The target is a DUF2490 domain-containing protein from Croceibacterium, possibly a single domain of it: MPRTTGFLRSLAAGSACFAAAPAMANDDTQLWHFSILNAPVGADGRLTLETSPRARESSVGDEQVINRITYDHRLTGAVTVGGGMAFIPTAGPNEFRPHQHLILTAGVFQARTRVEQRFFHGADRMALRLRQRLQVTVPLARDTSVSGSAEVLYNARTQTIGMAQGVDSWRARIGVQQKVSQRLELGAAYLLMLSPRGEREDQWSHVPQVSLTWRL

The starting design is a 71-residue minibinder: DDDYDYFVDGDDIIYILKPGAKRSDEEDRIDPKVAAKAYLILLAFIDYQLNIDDDDALKRYKIRVIEILKQ

The two are predicted to dock like this:
Amino acid sequence: MPRTTGFLRSLAAGSACFAAAPAMANDDTQLWHFSILNAPVGADGRLTLETSPRARESSVGDEQVINRITYDHRLTGAVTVGGGMAFIPTAGPNEFRPHQHLILTAGVFQARTRVEQRFFHGADRMALRLRQRLQVTVPLARDTSVSGSAEVLYNARTQTIGMAQGVDSWRARIGVQQKVSQRLELGAAYLLMLSPRGEREDQWSHVPQVSLTWRL
Amino acid sequence: DDDYDYFVDGDDIIYILKPGAKRSDEEDRIDPKVAAKAYLILLAFIDYQLNIDDDDALKRYKIRVIEILKQ
């Protein structure tokens, strides 16, 4: 087995391959882009503006653009609270999505609990989704980090009267972030999602991700 | 000042310790008192949101938050 050529080609191709990974026959493939502006607010706060166009297959909802603003406030070195809102045009119903969260950080570990109010145009009522994420982030160098995470999203209240609550999706993600200047970061990641569909076969989604972050 | 550097990943901030920054046991440990209060308030808020259609839910939430903050 060639020991060096395959490994180096894999590293060099990683970011590009994530963006173009093909689906298995019954799997869904998506591509998520993130454009992010991040700025400090006083000594303990940060503001994040995000626009995230997402190409999705028609069987899972078609195009989606998430436009989000989030404020985070560090209560201690280990405890951060935050909240914000998103406006989400889609090919289907548009969505307005306020959120609130608690982030606990211990070294390379992070746990986030997030609550989302989801208002879909034309829906019967507000939906409520709960999210729990566990993440590990390892600095490989001053300007480079690698992360892995797992997250469950749970619909505690659905937007349609009579629609059952339950797990919305399970997510696993691996990514790399690279600072390319004091103000600019690039990211590439691969997200695997599993969406239960009741009596139907679960939906697997393969999601290459790319990001551009401007830090003010 | 701020001993953490930040990477932003989607809608999250990823905190890492700056190279050469001092670590203390208190900074590396979740402060259990602050974390517990924050989590109890979040749970109270989730309960409020699950009962958003009850006219008294917000009042109960406010009372619960005050109780938690006094602990």

The site lies mostly on the target's strands. Two binder strands meet a region rich in positive charge, including target Arg46, Arg112 and Arg215. A binder helix lies along a greasier stretch, running from target Val79 past Leu102 to Leu128.

Nobody has measured binding here, and every structure and outcome comes from prediction. We compare each mutant with the best design so far, the incumbent.

## Mutant 1: the middle of the helix

Y39R + F45W gives a predicted gain. Arg39 keeps the tyrosine's contact with target Leu102 and trades Thr113 for Leu104, plausibly using its long hydrocarbon stem. Trp45 rests against target Gln100 as the phenylalanine did, but adds a hydrogen bond, which its ring NH makes possible. Either substitution could be responsible, and both carry forward in the new incumbent.

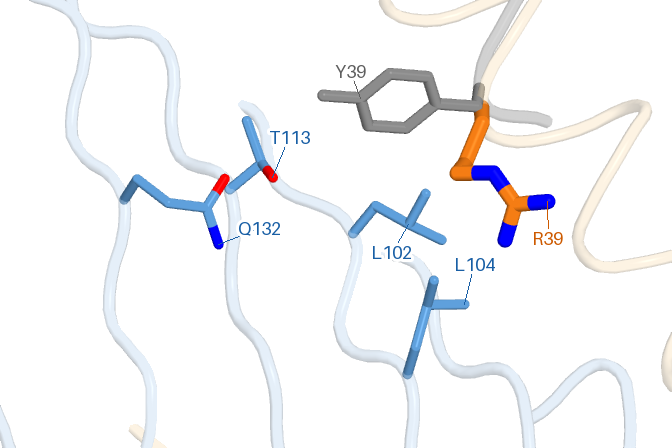
Y39R with target Leu102, Leu104 and Thr113, showing the old side chain in gray, the new in orange and target residues in blue. The close-ups each come from a single predicted structure, whose polar contacts are dashed; the text counts only contacts that most of the models share.

## Mutant 2: the helix and the loop beyond

L42I + I52M ranks far lower. Ile42 meets the same target residues as the leucine, Leu102 and Thr113, while Met52 gives up a faint contact with target Met126 and Arg157. Farther away, binder Tyr6 and Val8 lose backbone hydrogen bonds to the target. The local contacts hardly explain so large a drop, and we keep the incumbent.

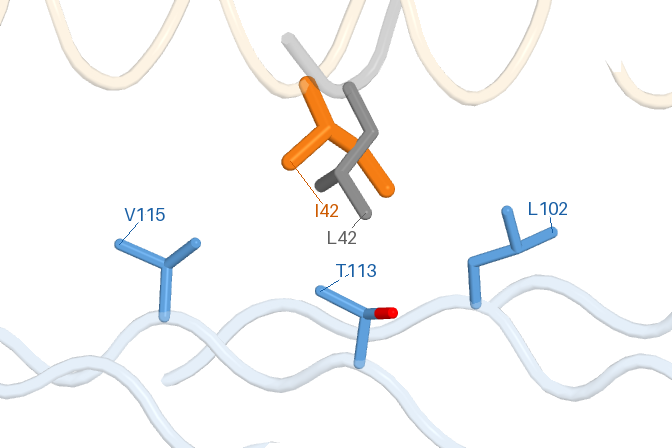
L42I with target Leu102, Thr113 and Val115.

## Mutant 3: two helix positions

A35Y + L42T is a large predicted loss. Tyr35 leans on target Leu104, which the alanine only grazed, and Thr42 retains target Leu102 and Thr113. Threonine, like isoleucine, branches close to the backbone and suits a helix less well than leucine. That may link these two results, though neither isolates position 42.

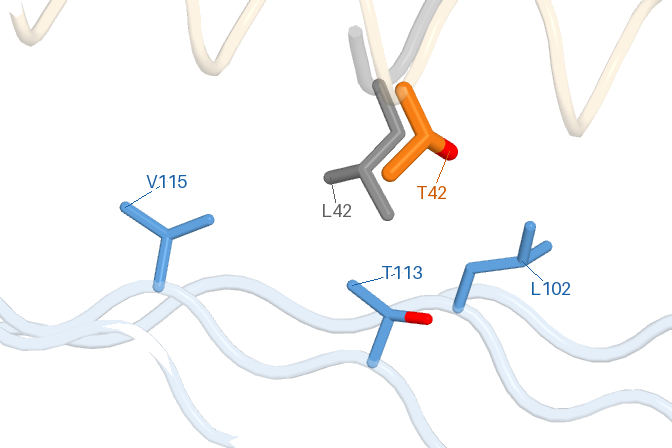
L42T beside target Leu102, Thr113 and Val115.

## Mutant 4: first strand and helix

F7E + A35L is predicted to be very harmful. Binder Phe7 spreads across target Asp143, Thr144, Ser145, Gln177, Lys179 and Glu185, whereas glutamate holds only Gln177 and the binder moves. Leu35 gains a contact with target Leu104. The likelier culprit is the exchange of a broad ring for a negative charge at a patch that already contains acids.

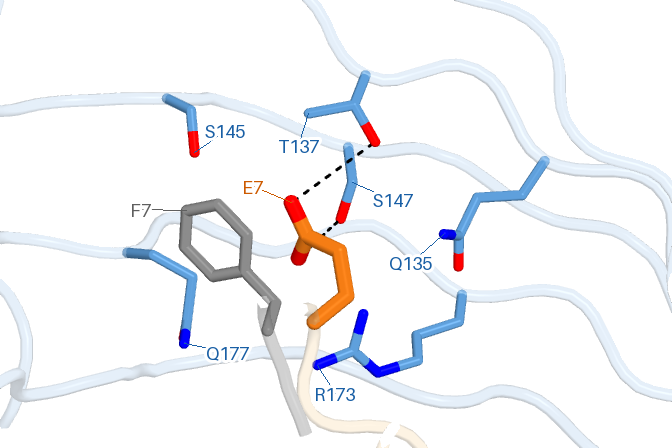
F7E, with the old binder laid onto the new pose, near target Thr137, Ser145 and Gln177.

## Mutant 5: second strand and helix

Y15F + R39Y ranks lower. Without its hydroxyl, binder residue 15 only brushes target Arg74, where the tyrosine sat firmly. Restoring Tyr39 keeps target Leu102 but gives up Leu104. Both positions lose contact, so we cannot divide the blame.

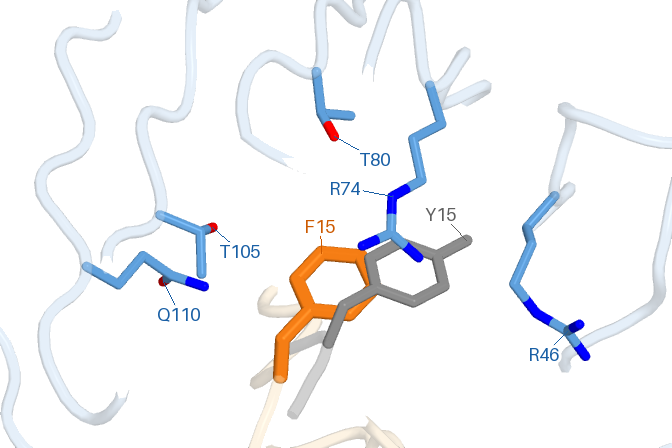
Y15F with target Arg74, Thr80 and Thr105.

## Mutant 6: two tyrosines

With V8Y + R39Y we get a predicted loss. Binder Val8 nestles against target Ile36, Asn38 and Thr213, and its backbone hydrogen-bonds to Gln177 and Glu185. Tyr8 keeps only Ile36 and the binder repositions, suggesting that the ring is too bulky. Tyr39 again misses target Leu104, touching Leu102 and Thr113.

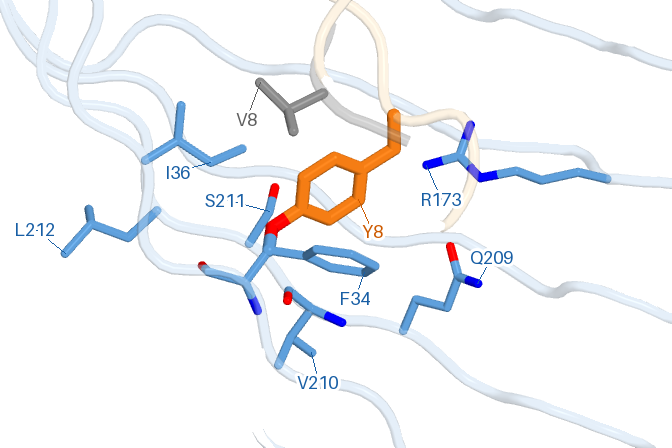
V8Y, with the old binder laid onto the new pose, near target Phe34, Ile36 and Arg173.

## Mutant 7: two aliphatic side chains

V8I + Q49L is predicted to be harmful. Ile8 preserves the valine's side-chain contacts but loses the backbone hydrogen bond to target Gln177. Leu49 adds contact with target Val115, yet cannot hydrogen-bond to Gln117 as the glutamine does. The extra hydrophobic surface perhaps fails to repay those polar interactions.

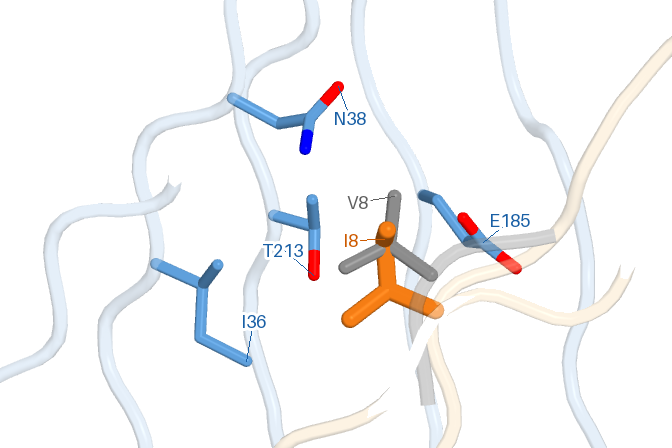
V8I among target Ile36, Asn38, Glu185 and Thr213.

## Mutant 8: opposite ends of the interface

Y6R + D53W brings a large predicted loss. Binder Tyr6 lies against target Arg46 and Arg215 and hydrogen-bonds to both, while binder Asp53 forms a salt bridge with target Arg157. Neither replacement finds a lasting partner, and the binder shifts. An arginine among arginines probably meets repulsion, and tryptophan has no charge to sustain the bridge.

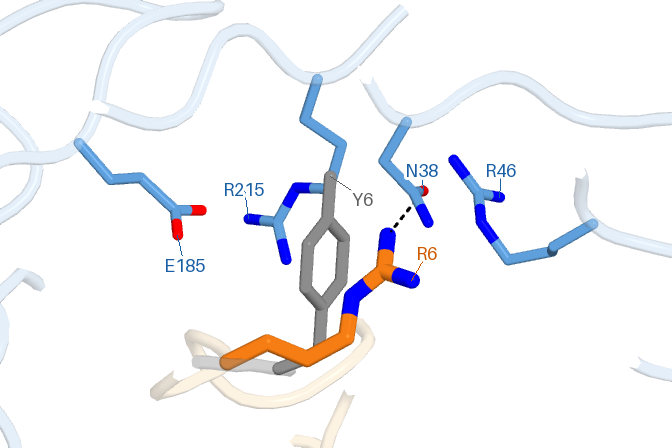
Y6R, with the old binder laid onto the new pose, near target Arg46 and Arg215.

## Mutant 9: helix and following loop

R39W + I52M ranks below the incumbent. Like tyrosine, Trp39 touches target Leu102 and Thr113 instead of Leu104, and Met52 merely skims target Met126. Binder Ile14 and Ile16 also lose contacts, with target Gln110 and Pro139 respectively. A flexible side chain may reach Leu104 more easily than a ring, but that need not be what decides the outcome.

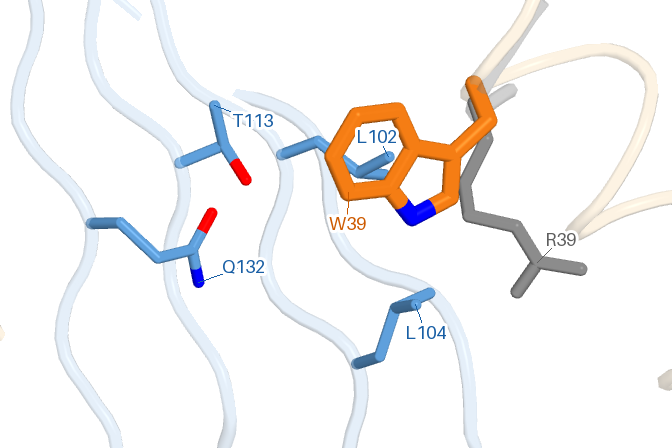
R39W with target Leu102, Leu104 and Thr113.

## Mutant 10: the outer ends of the strands

The pair Y4D + I16T is a predicted loss. In the incumbent, binder Tyr4 rests on target Arg74 and Gly77, and Ile16 on target Thr137 and Pro139. The mutant docks differently, with Asp4 near the like-charged target Glu116 and Thr16 just reaching target Gln110. Smaller, more polar side chains may leave too little surface to hold the original placement.

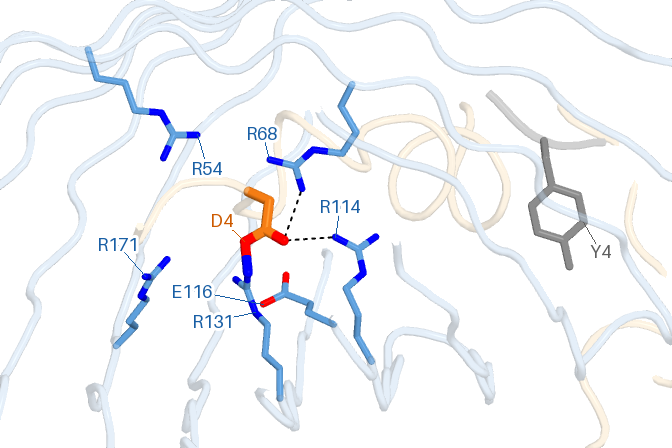
Y4D, with the old binder laid onto the new pose, near target Arg114, Glu116 and Arg131.

## Mutant 11: two serines

V8S + I14S also ranks lower, and adopts another binding arrangement. Ser8 abandons the valine's partners and only grazes target Arg54. Ser14 ends up against target Ile36, whereas the isoleucine met Gln110 and Thr137. Branched hydrophobic residues favor strands, so the serines plausibly cost both shape and packing.

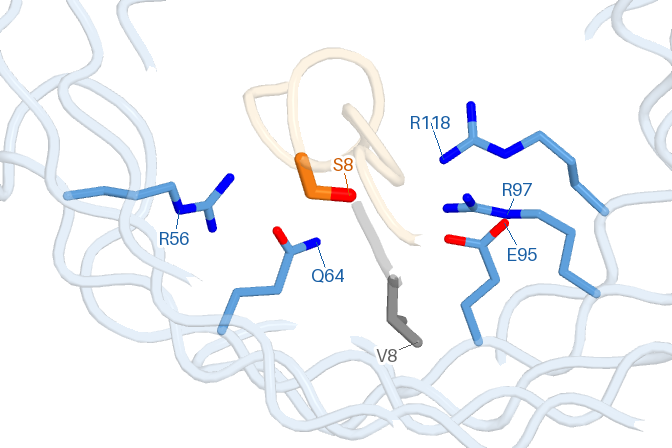
V8S, with the old binder laid onto the new pose, near target Arg56, Gln64 and Glu95.

## Mutant 12: second strand and early helix

I14E + D31H is predicted to be harmful. Glu14 loses the isoleucine's hold on target Gln110 and Thr137 and makes no salt bridge, despite nearby Arg133. His31 stays against target Thr76 and Ala78 but lacks the aspartate's hydrogen bond to Thr76. Opposite charge nearby seems insufficient when the side chain does not engage it.

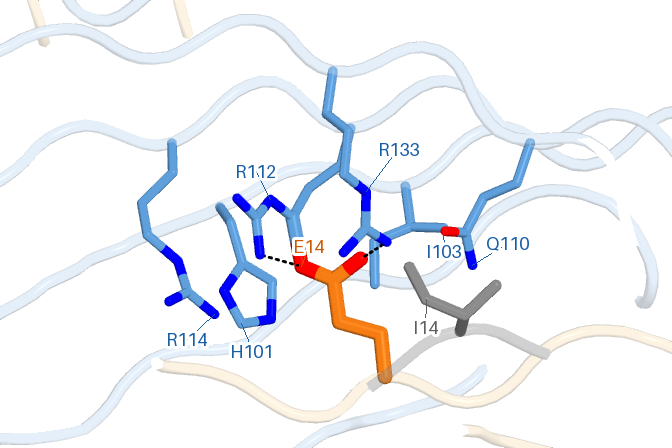
I14E, with the old binder laid onto the new pose, near target Gln110, Arg112 and Arg133.

## Mutant 13: one position on each strand

For F7L + I16Y, the result is a predicted loss. Of the phenylalanine's partners, Leu7 retains only target Gln177, and its binder neighbors Tyr6 and Val8 lose backbone hydrogen bonds. Tyr16 keeps target Pro139 but releases Thr137. Hydrophobicity alone appears insufficient at position 7, where the flat ring may matter.

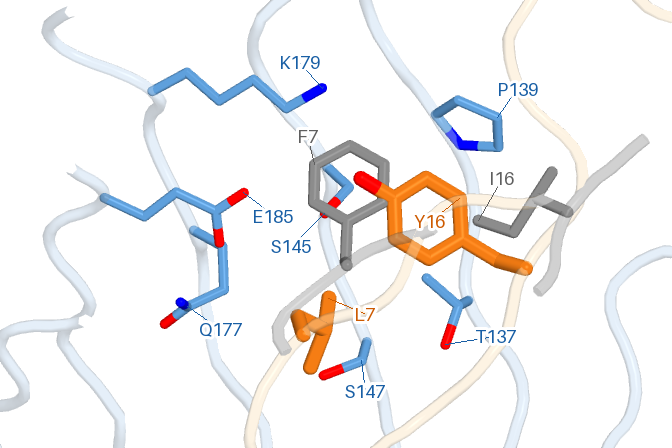
F7L + I16Y with target Thr137, Pro139 and Gln177.

## Mutant 14: two flexible side chains

F7M + R39Q ranks lower. Met7 reaches target Thr137 and Ser145, a narrower footprint than the ring's, and the neighboring backbone bonds to target Lys179 and Glu185 disappear again. Gln39 touches target Leu102 without Leu104. The pattern suggests that Phe7 helps seat the whole strand, although it has never changed alone.

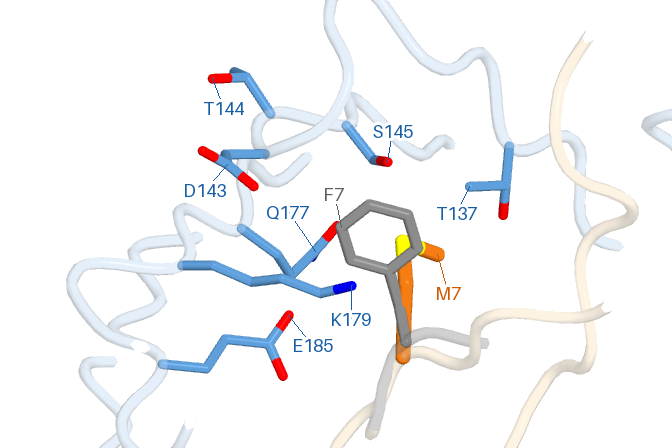
F7M with target Thr137, Ser145, Lys179 and Glu185.

## Mutant 15: the start of the helix

P32A + A35L is predicted to be helpful. Leu35 settles against target Leu104, where alanine hardly reached, making a natural hydrophobic pairing. Position 32 has no persistent target contact before or after, so any effect there is probably through the helix itself. We cannot separate the two, but Leu35's presence here points toward F7E as the trouble in mutant 4. Both substitutions join the incumbent.

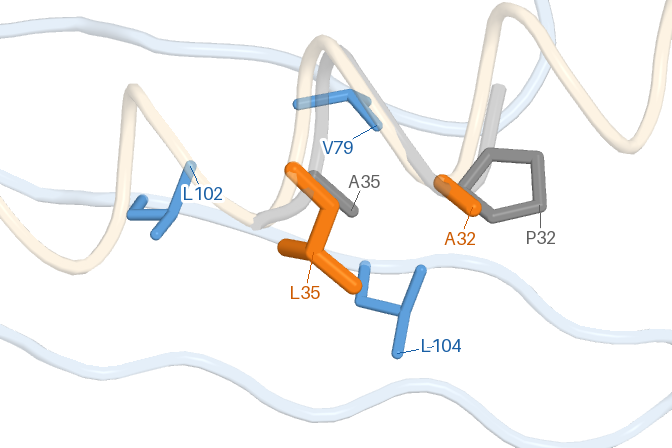
A35L + P32A with target Val79, Leu102 and Leu104.

## Mutant 16: the N-terminus and second strand

D1W + Y15Q ranks below the new incumbent. Trp1 gains contact with target Asp44 and Arg74, which the aspartate scarcely approached, but Gln15 loses the tyrosine's firm seat on Arg74. Binder Tyr6 also exchanges its side-chain hydrogen bonds to target Arg46 and Arg215 for one to Arg74. That rearrangement may outweigh what the tryptophan adds.

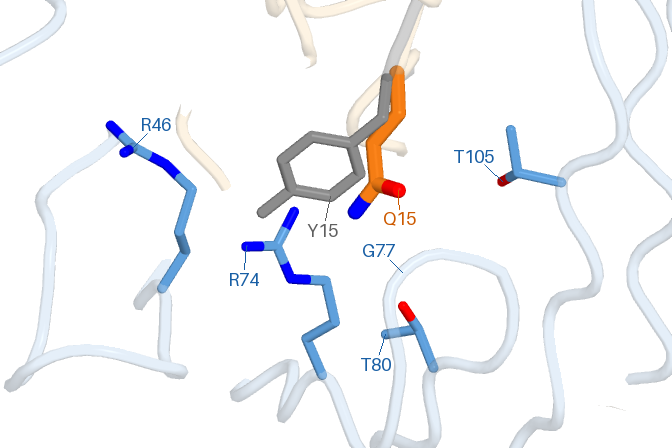
Y15Q with target Arg46, Arg74 and Thr80.

## Mutant 17: the turn between the strands

D11H + D12Y yields a predicted loss. Binder Asp11 forms salt bridges with target Arg68, Arg112 and Arg114, and Asp12 with Arg112 and Arg133. His11 offers hydrogen bonds to Arg68 and Arg114, and Tyr12 lies against Arg112 and Arg133, but the bridges are gone. This arginine cluster seems to prefer negative charge, even though Asp11 sits close to target Glu50.

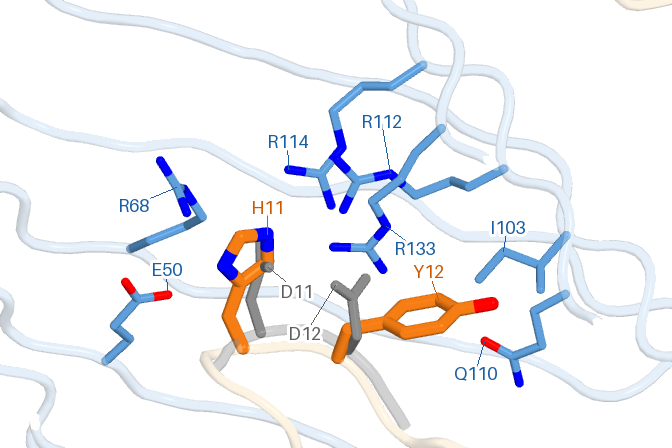
D11H + D12Y with target Glu50, Arg68, Arg112, Arg114 and Arg133.

## Mutant 18: both ends of the helix

D31F + L50A ranks far lower, and the model cannot place the binder reliably. Phenylalanine cannot make binder Asp31's hydrogen bond to target Thr76, and alanine is probably too short to replace Leu50 against target Leu128 and Ala156. Both ends of the helix may loosen, but we have no trustworthy new contacts to read.

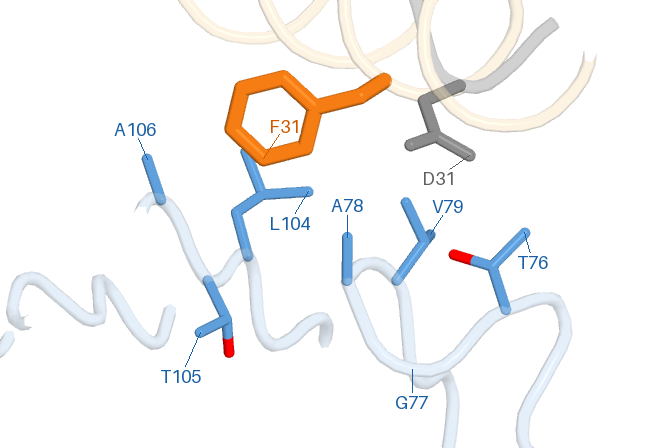
D31F with target Thr76, Ala78 and Val79.

The best design overall is mutant 15, carrying P32A + A35L + Y39R + F45W. It ranks far higher than the start, with a confidently predicted interface: DDDYDYFVDGDDIIYILKPGAKRSDEEDRIDAKVLAKARLILLAWIDYQLNIDDDDALKRYKIRVIEILKQ

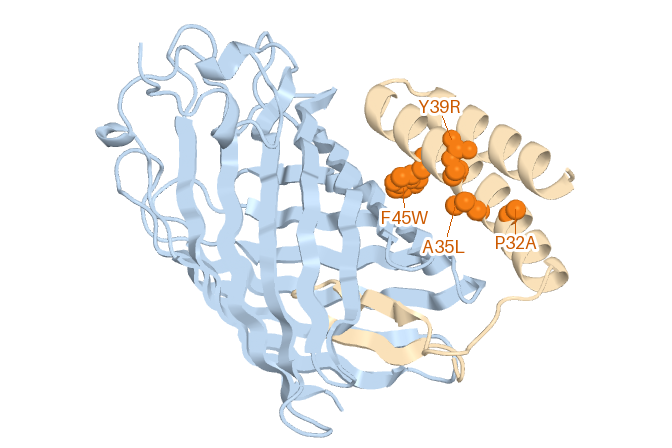
The whole final complex, with the target pale blue, the binder pale orange and side chains that differ from the start as orange spheres.

So what does this target want? Since substitutions came in pairs, each single preference is an inference. On the binder's first strand, the predictions favor Tyr6 against target Arg46 and Arg215, a broad aromatic ring at 7, and a compact valine at 8, with the backbone hydrogen bonds around them intact. They favor acids at binder positions 11 and 12 for the arginine cluster, and at 53 for target Arg157. On the second strand, they favor isoleucines at 14 and 16, and Tyr15 against target Arg74.

Along the helix, the predictions favor leucines at binder positions 35, 42 and 50, facing target Leu104, Leu102 and Leu128. Between and beside them go hydrogen-bonding partners: binder Asp31 for target Thr76, Trp45 for Gln100, and Gln49 for Gln117. Binder Ala32 and Arg39 belong to the favored design, but neither holds a steady target contact in the final model.

The predictions argue against putting positive charge among the target's arginines, removing the acids that pair with them, shrinking the strands' hydrophobic side chains, crowding position 8, or placing a beta-branched residue at 42.